Designing a minibinder against a CDI immunity protein

A tryptophan sits on one of the helices of this binding site, its broad aromatic ring sharing the surface with short strands and loops rich in acidic residues. The target is a CDI immunity protein domain-containing protein from Gammaproteobacteria, and the binder is a 94-residue minibinder. Every structure and binding outcome here comes from computation, and none has been measured.

Target sequence: MMNEYIFNKIDCDNDKYWVIKSFFNSLNLSEKLLDGVSNIINRTGFVINEMYCHFPDLNNYDPEWHFEGIMFGVCEDEIVVPESVGFSYVRLACEKYLQLHPEDSAKVSTLLAQLP

Starting binder: DLKEKVEELRKKAEELAKEFAEEYGSYSFEVIKLAVPELSDDTLRVIFLVKFYDENGNPDEKPFPNGKVAIEVEKTGDKITIKAKPIKKRRFLR

Modelled complex:
Amino acid sequence: MMNEYIFNKIDCDNDKYWVIKSFFNSLNLSEKLLDGVSNIINRTGFVINEMYCHFPDLNNYDPEWHFEGIMFGVCEDEIVVPESVGFSYVRLACEKYLQLHPEDSAKVSTLLAQLP
Amino acid sequence: DLKEKVEELRKKAEELAKEFAEEYGSYSFEVIKLAVPELSDDTLRVIFLVKFYDENGNPDEKPFPNGKVAIEVEKTGDKITIKAKPIKKRRFLR
Repeated sequence: MMNEYIFNKIDCDNDKYWVIKSFFNSLNLSEKLLDGVSNIINRTGFVINEMYCHFPDLNNYDPEWHFEGIMFGVCEDEIVVPESVGFSYVRLACEKYLQLHPEDSAKVSTLLAQLP
Repeated sequence: DLKEKVEELRKKAEELAKEFAEEYGSYSFEVIKLAVPELSDDTLRVIFLVKFYDENGNPDEKPFPNGKVAIEVEKTGDKITIKAKPIKKRRFLR
């Protein structure tokens, strides 16, 4: 009976990537998962409430932007991961979303085709 | 089932948010599921973002700075615990 969550098991103590899983669950609950995926594929950072995903900007004066990889955050919890890890979670989130919403298969397929 | 469990915890967060709004005189509030740091067979822990508003729809900072608080609700077995956690300074400028 877990059809509403993209990731049905999250363990913040033992899962290095729990922030990413919670990020996608939260996006889906806001009905923004596919929009968020589209932004990430285009390497466009965004913030929705206290959920965020950002890409580096080495030309920004603020050193907070001088990270390598993809940044995911939910409230006070944040992780920066290699792009390969971040995009693997985007793919997994899309696949799980499709299981919940088979009616969106064309849209999801288009997004999956754009993933590196 | 999991939906019902999360909704139970949301109601607890909503009760605490209502107490804050009544105590400090906020016009309204909004409860947003923010994160699920723990989801296992016997434990569900959810963090809710609560936003408080004045009568004009602006953030109401009387209960908390920036009109926001994180309310963490955890259920282990039949035990429910609830904590209000301050949200620290803005993390990103944009």

At the start, the binder's first strand runs past the target's Ile10, Trp18 and Ser26. Its second and third strands meet the target's Asn49 and Glu50, and its C-terminal loop reaches the target's Trp65 and Glu76. Each mutant is made from the best design so far, called the baseline, and compared with it. Substitutions are always in the binder.

1. K3S shortens Lys3, a first-helix residue that only grazes the target's Glu4. The substitution is predicted to strengthen binding, and it enters the baseline. Ser3 just brushes the target's Met1, while the binder's Ala35 gains a backbone hydrogen bond to the target's Ser26. The benefit may come from how the first strand settles, since the serine itself touches so little.

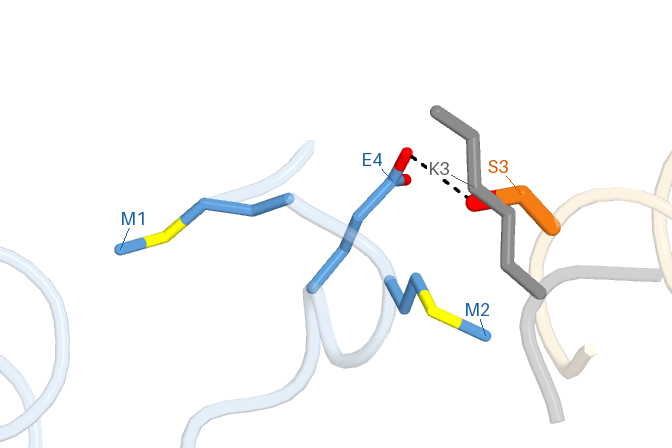
K3S beside the target's Met1, Met2 and Glu4, with the old side chain in gray, the new one in orange and target residues in blue. These views use one predicted model apiece and draw its polar contacts as dashes; some don't hold up in repeat predictions, and the text doesn't count them.

2. L39T, K89H and L93A come together. In the first strand, Leu39 lightly touches the target's Ile10. In the C-terminal loop, Lys89 has no lasting contact, while Leu93 rests against the target's His54, Glu64 and Trp65 and makes a backbone hydrogen bond to His54. This mutant is predicted to bind worse, so the baseline stays. Thr39 and Ala93 make only glancing contacts, His89 makes no steady one, and the binder's Phe92 takes over the bond to His54. Losing the leucine's bulk at 93 is a plausible cause, though it is not isolated.

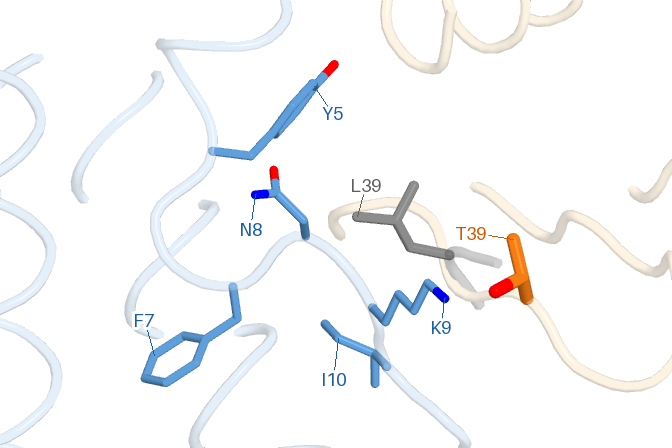
L39T near the target's Asn8, Lys9 and Ile10.

3. L49K, I87D and K88I change the second strand and the loop. The binder's Leu49 lies against the target's Asn49 and Glu50, Ile87 also meets Glu50, and Lys88 grazes the target's Glu76. The mutant is expected to bind far less tightly and is dropped. No reliable complex emerges, so the explanation is a guess: two hydrophobic contacts become charged, and Asp87 could be repelled by Glu50.

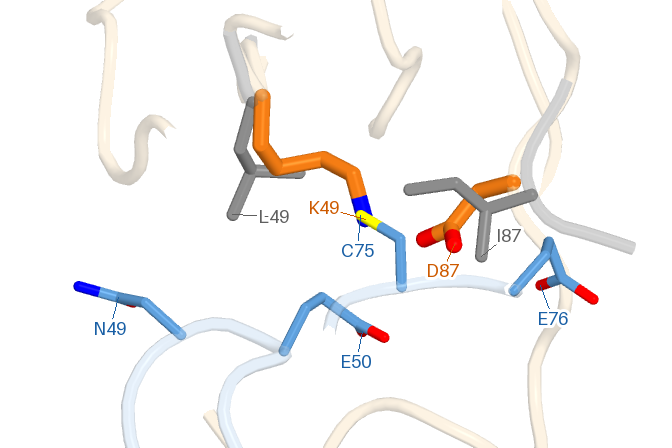
L49K and I87D, laid onto the earlier design's pose, with the target's Asn49, Glu50, Cys75 and Glu76.

4. L39F, K88D and R91F replace Leu39 and Lys88, which skim the target's Ile10 and Glu76 respectively, and loop residue Arg91, which leans on the target's Glu64. Against the baseline, this mutant ranks lower for predicted binding. Phe39 meets the target's Lys9 and pairs backbones with Ile10, and Phe91 finds the target's Tyr52. Asp88 makes a backbone hydrogen bond to Glu76 but brings like charges together. Removing two positive charges beside acidic residues may outweigh the new contacts.

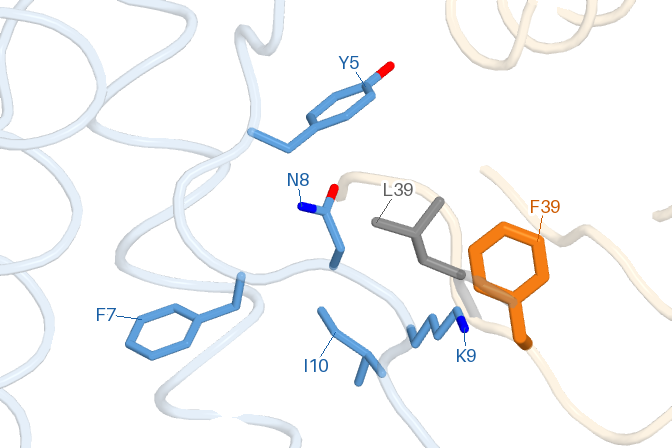
L39F near the target's Tyr5, Lys9 and Ile10.

5. K68R alters Lys68, a third-strand residue that forms a salt bridge with the target's Glu50. Computed affinity declines, and the lysine stays. Arginine keeps the bridge and the binder's loop picks up contacts, but Ala35 loses its hydrogen bond to the target's Ser26. The bulkier group may nudge the binder out of position.

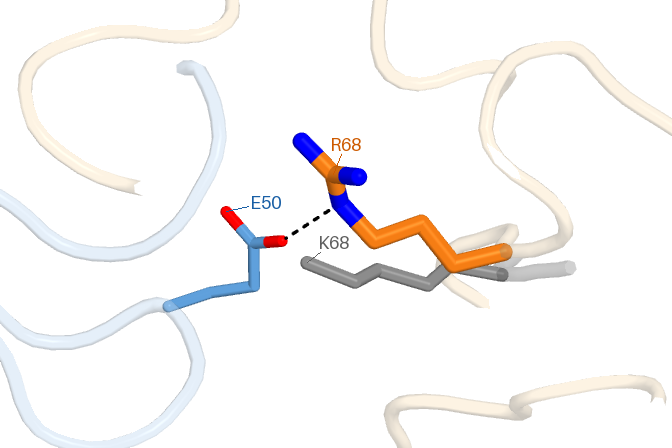
K68R with the target's Glu50.

6. L49Q, K89R and F92I involve Leu49, against the target's Asn49 and Glu50; Lys89, with no steady partner; and Phe92, against the target's Trp65. The complex is predicted to be much looser than the baseline's, and the mutant is set aside. Its placement is too uncertain to read contacts from. Losing either the hydrophobic leucine or the aromatic partner for Trp65 could be responsible.

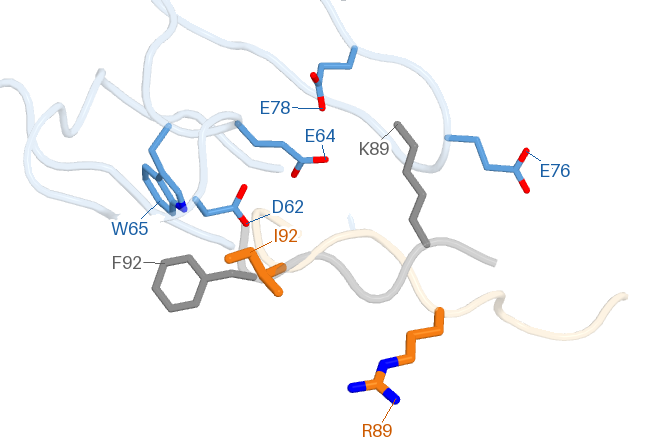
F92I and K89R near the target's Glu64, Trp65 and Glu76.

7. E38D, R45Y and K51E span the first two strands. Glu38 brushes the target's Ile10 and Asp11, Arg45 brushes its Cys12, and Lys51 hydrogen bonds to its Asn49. Together they are predicted to weaken binding greatly, leaving the baseline unchanged. No dependable binding arrangement appears. Removing two positive charges and adding a negative one may suit this acidic surface poorly.

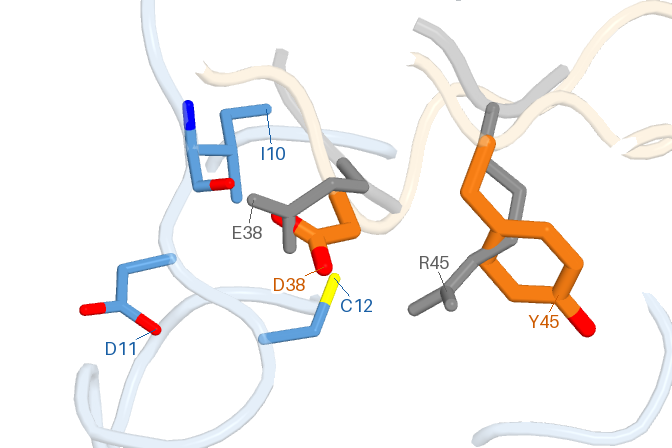
E38D and R45Y near the target's Ile10, Asp11 and Cys12.

8. L34M changes first-strand Leu34, which nestles against the target's Met51 and Val74 and makes a backbone hydrogen bond to its Ser26. Given methionine, this binder is expected to bind far worse, so leucine is kept. The model cannot place the mutant with confidence, and the contacts do not explain why such a mild change costs so much.

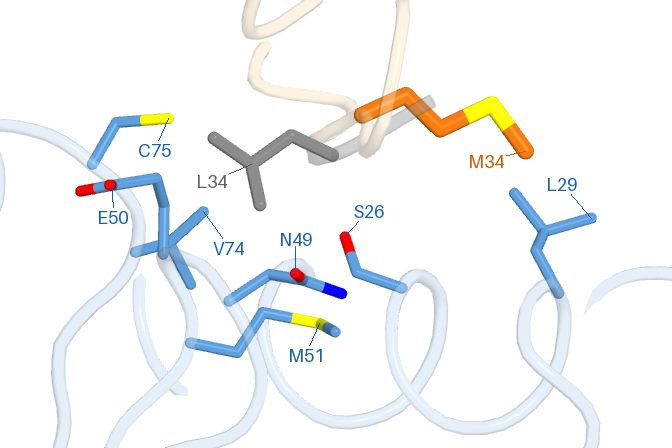
L34M among the target's Ser26, Met51, Val74 and Cys75.

9. L93R puts a charge in place of Leu93, which sits against the target's His54, Glu64 and Trp65. The binder is expected to hold less tightly, and the substitution is not kept. Arg93 moves to the target's Tyr52, hydrogen bonds to the backbone of its Cys75 and forms a salt bridge with its Glu76. The binder's Ala35 also loses its bond to the target's Ser26. The new polar contacts apparently do not make up for leaving His54 and Trp65.

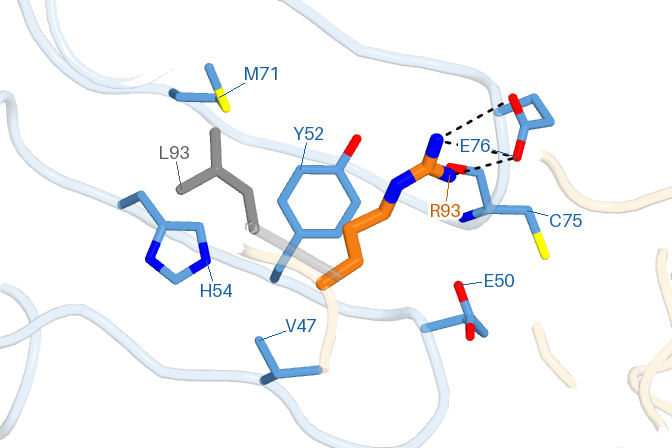
L93R with the target's Tyr52, His54, Cys75 and Glu76.

10. E38M removes the charge from Glu38, which is in faint contact with the target's Ile10 and Asp11. The mutant ranks higher for predicted binding and becomes the baseline. Met38 lies along the target's Lys9, and its backbone hydrogen bonds to that of Ile10. The gain probably reflects this closer seating of the strand, with a long side chain lying against the lysine.

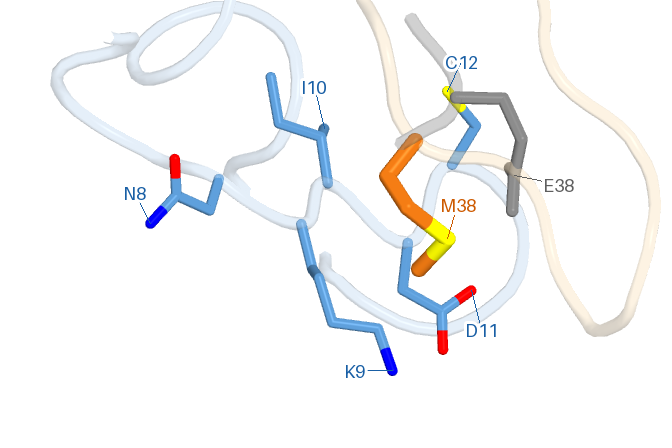
E38M beside the target's Lys9, Ile10 and Asp11.

11. K33E, P37F and M38E all fall in the first strand. Lys33 touches the target's Leu29, Pro37 skims its Ile10 and Cys12, and Met38 has the contacts just described. Computed affinity improves by a large margin, and all three are carried forward. Glu33 hydrogen bonds to the target's Tyr5 and, through its backbone, to Ser26, while still touching Leu29. Phe37 fits against the target's Ile10, Cys12 and Trp18. The restored Glu38 keeps methionine's contacts and adds a hydrogen bond to the backbone of Lys9, so its charge is evidently acceptable here. Filling the hydrophobic patch by Trp18 is an appealing explanation, but no substitution can take sole credit.

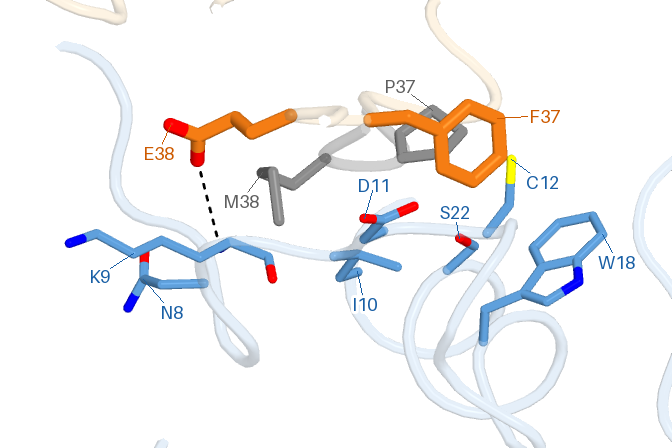
M38E and P37F with the target's Lys9, Ile10, Cys12 and Trp18.

12. I87R replaces Ile87, the loop residue that now rests on the target's Glu50 and Cys75. The modelled complex is far looser, so isoleucine stays. Arg87 gains a salt bridge to Glu50 but leaves Cys75, and the binder's Ile32 loses touch with the target's Asn49. A compact hydrophobic residue seems to fit better, perhaps because the binder's Lys68 and Arg90 already pair with Glu50.

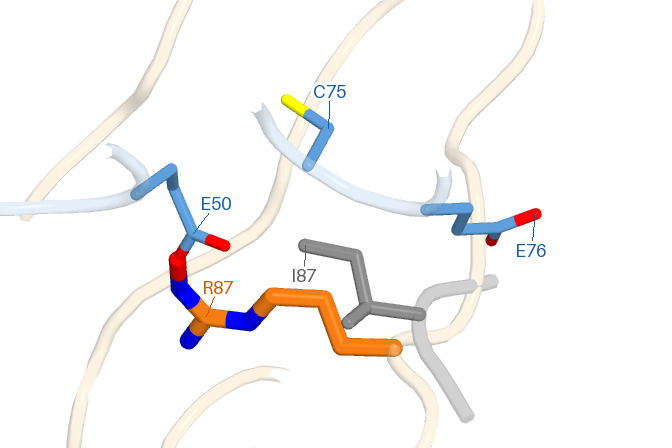
I87R with the target's Glu50, Cys75 and Glu76.

13. E38G strips the side chain from Glu38, which engages the target's Lys9 and pairs backbones with its Ile10. This is predicted to weaken binding sharply and is not adopted. The backbone pairing survives, but the Lys9 contacts vanish, as does the one between the binder's Leu39 and the target's Asp11. Glycine probably leaves the strand too flexible, with nothing to brace against the lysine.

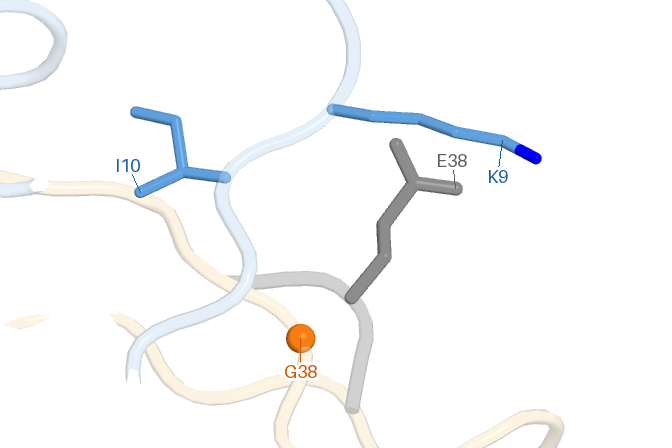
E38G beside the target's Lys9 and Ile10.

14. A35P changes first-strand Ala35, which lightly contacts the target's Ser22. With proline, the binder is predicted to bind much worse, so alanine remains. Pro35 presses against the target's Ser22 and Val74, but farther along, the binder's Glu38 and Leu39 lose their hold on the target's Lys9 and Asp11. Proline's rigid ring and missing backbone NH may distort the strand.

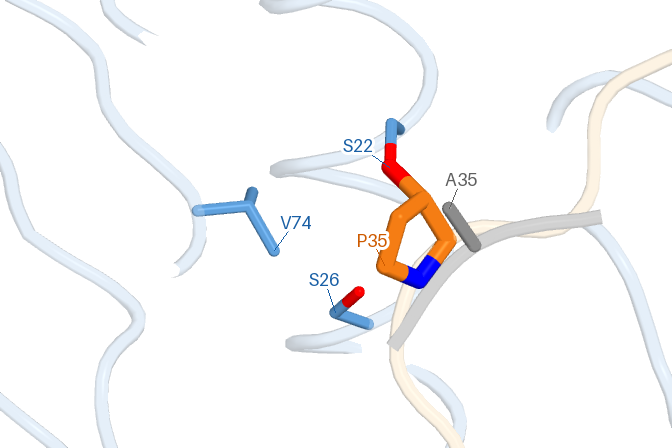
A35P with the target's Ser22, Ser26 and Val74.

15. L34Q, L49F and K88E affect Leu34, now against the target's Cys75; Leu49, against its Asn49 and Glu50; and Lys88, whose backbone hydrogen bonds to its Glu76. The mutant is expected to bind far less tightly and is discarded. No trustworthy complex is found. A polar group at 34, extra bulk at 49 or a negative charge near Glu76 could each contribute.

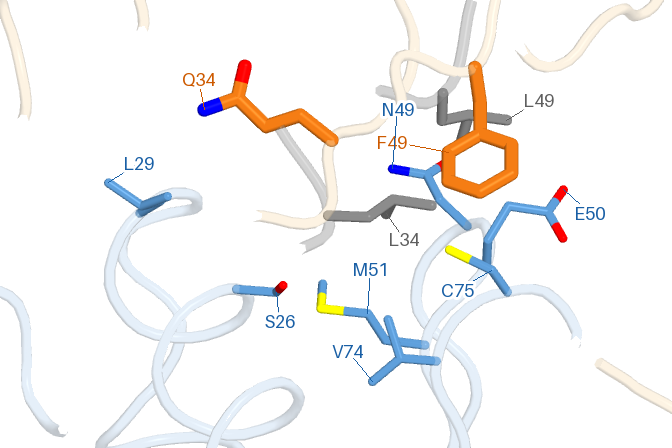
L34Q and L49F near the target's Asn49, Glu50, Val74 and Cys75.

16. F37D, R91N and L93F replace Phe37, in the patch by the target's Trp18; Arg91, salt-bridged to its Glu64; and Leu93, against its His54 and Trp65. The mutant ranks far below the baseline for predicted binding and is not kept. The binder shifts on the target. Asp37 leaves Trp18 and hydrogen bonds to the target's Ser22 and Asn25, while Asn91 and Phe93 make only faint contacts. Loosening both the strand and the loop probably costs more than the binder's Arg90 recovers through new salt bridges.

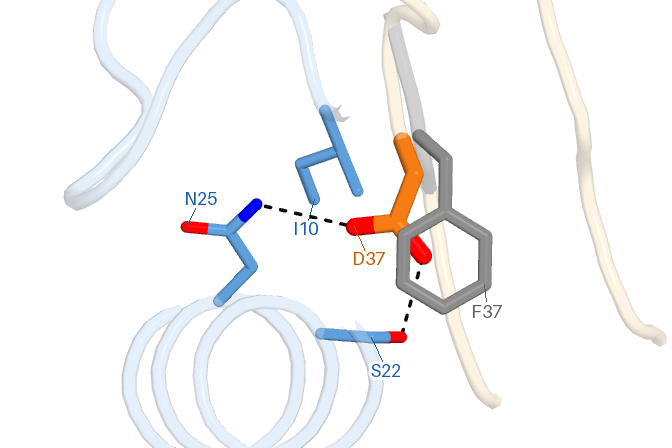
F37D with the target's Ile10, Ser22 and Asn25, the old binder laid onto the new pose.

17. L34M returns, this time in a baseline where Leu34 rests on the target's Cys75. Computed affinity is about on par with the baseline's, which stays in place. Met34 reaches the target's Glu50, Val74 and Cys75, while the binder's Ile87 gives up Cys75. The same substitution fared very badly in mutant 8, so the reworked first strand may have made this position more forgiving.

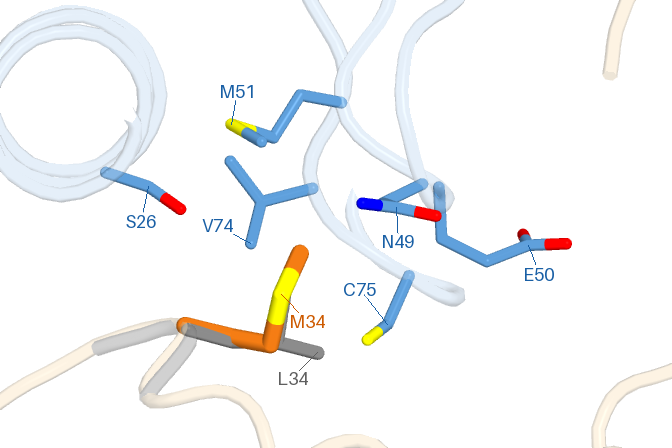
L34M among the target's Glu50, Val74 and Cys75.

The best design overall is mutant 11, with a confidently modelled interface and far better predicted binding than the start. It carries K3S, K33E and P37F, with position 38 back at its original glutamate.

Final binder: DLSEKVEELRKKAEELAKEFAEEYGSYSFEVIELAVFELSDDTLRVIFLVKFYDENGNPDEKPFPNGKVAIEVEKTGDKITIKAKPIKKRRFLR

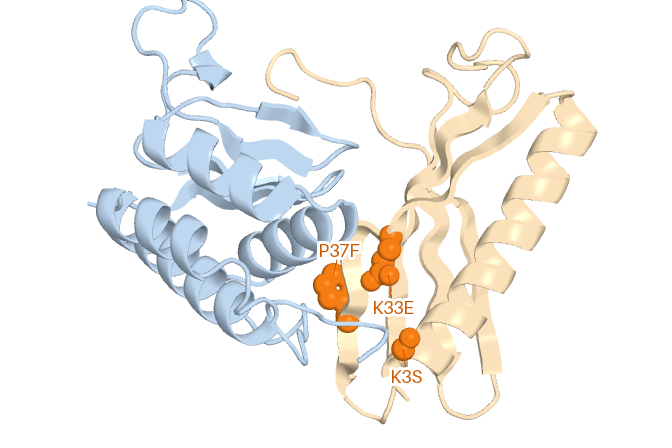
The final complex, with the target in pale blue, the binder in pale orange and side chains that differ from the start as orange spheres.

For this target, the predictions favor a closely seated first strand. In the best binder, Glu33 hydrogen bonds to the target's Tyr5, and an aromatic Phe37 covers its Ile10, Cys12 and Trp18, although these two were only introduced together. Position 38 does well with a long side chain, glutamate or methionine, along the target's Lys9, and a backbone paired with Ile10. Glycine at 38 and proline at 35 are best avoided. Leucine is the safer choice at 34, and serine is preferred to lysine at 3.

Around the target's Asn49, Glu50 and Cys75, the predictions favor the binder's hydrophobic Leu49 and Ile87 alongside Lys51 and Lys68, though the evidence for 49 and 51 comes only from combined substitutions. In the loop, they favor keeping Leu93 and Phe92 against the target's Trp65 and positive charges near its Glu64 and Glu76. Acidic residues facing these glutamates look risky, but extra salt bridges are no sure gain: arginine at 87 or 93 forms one at the expense of a hydrophobic contact, and predicted binding falls in both cases.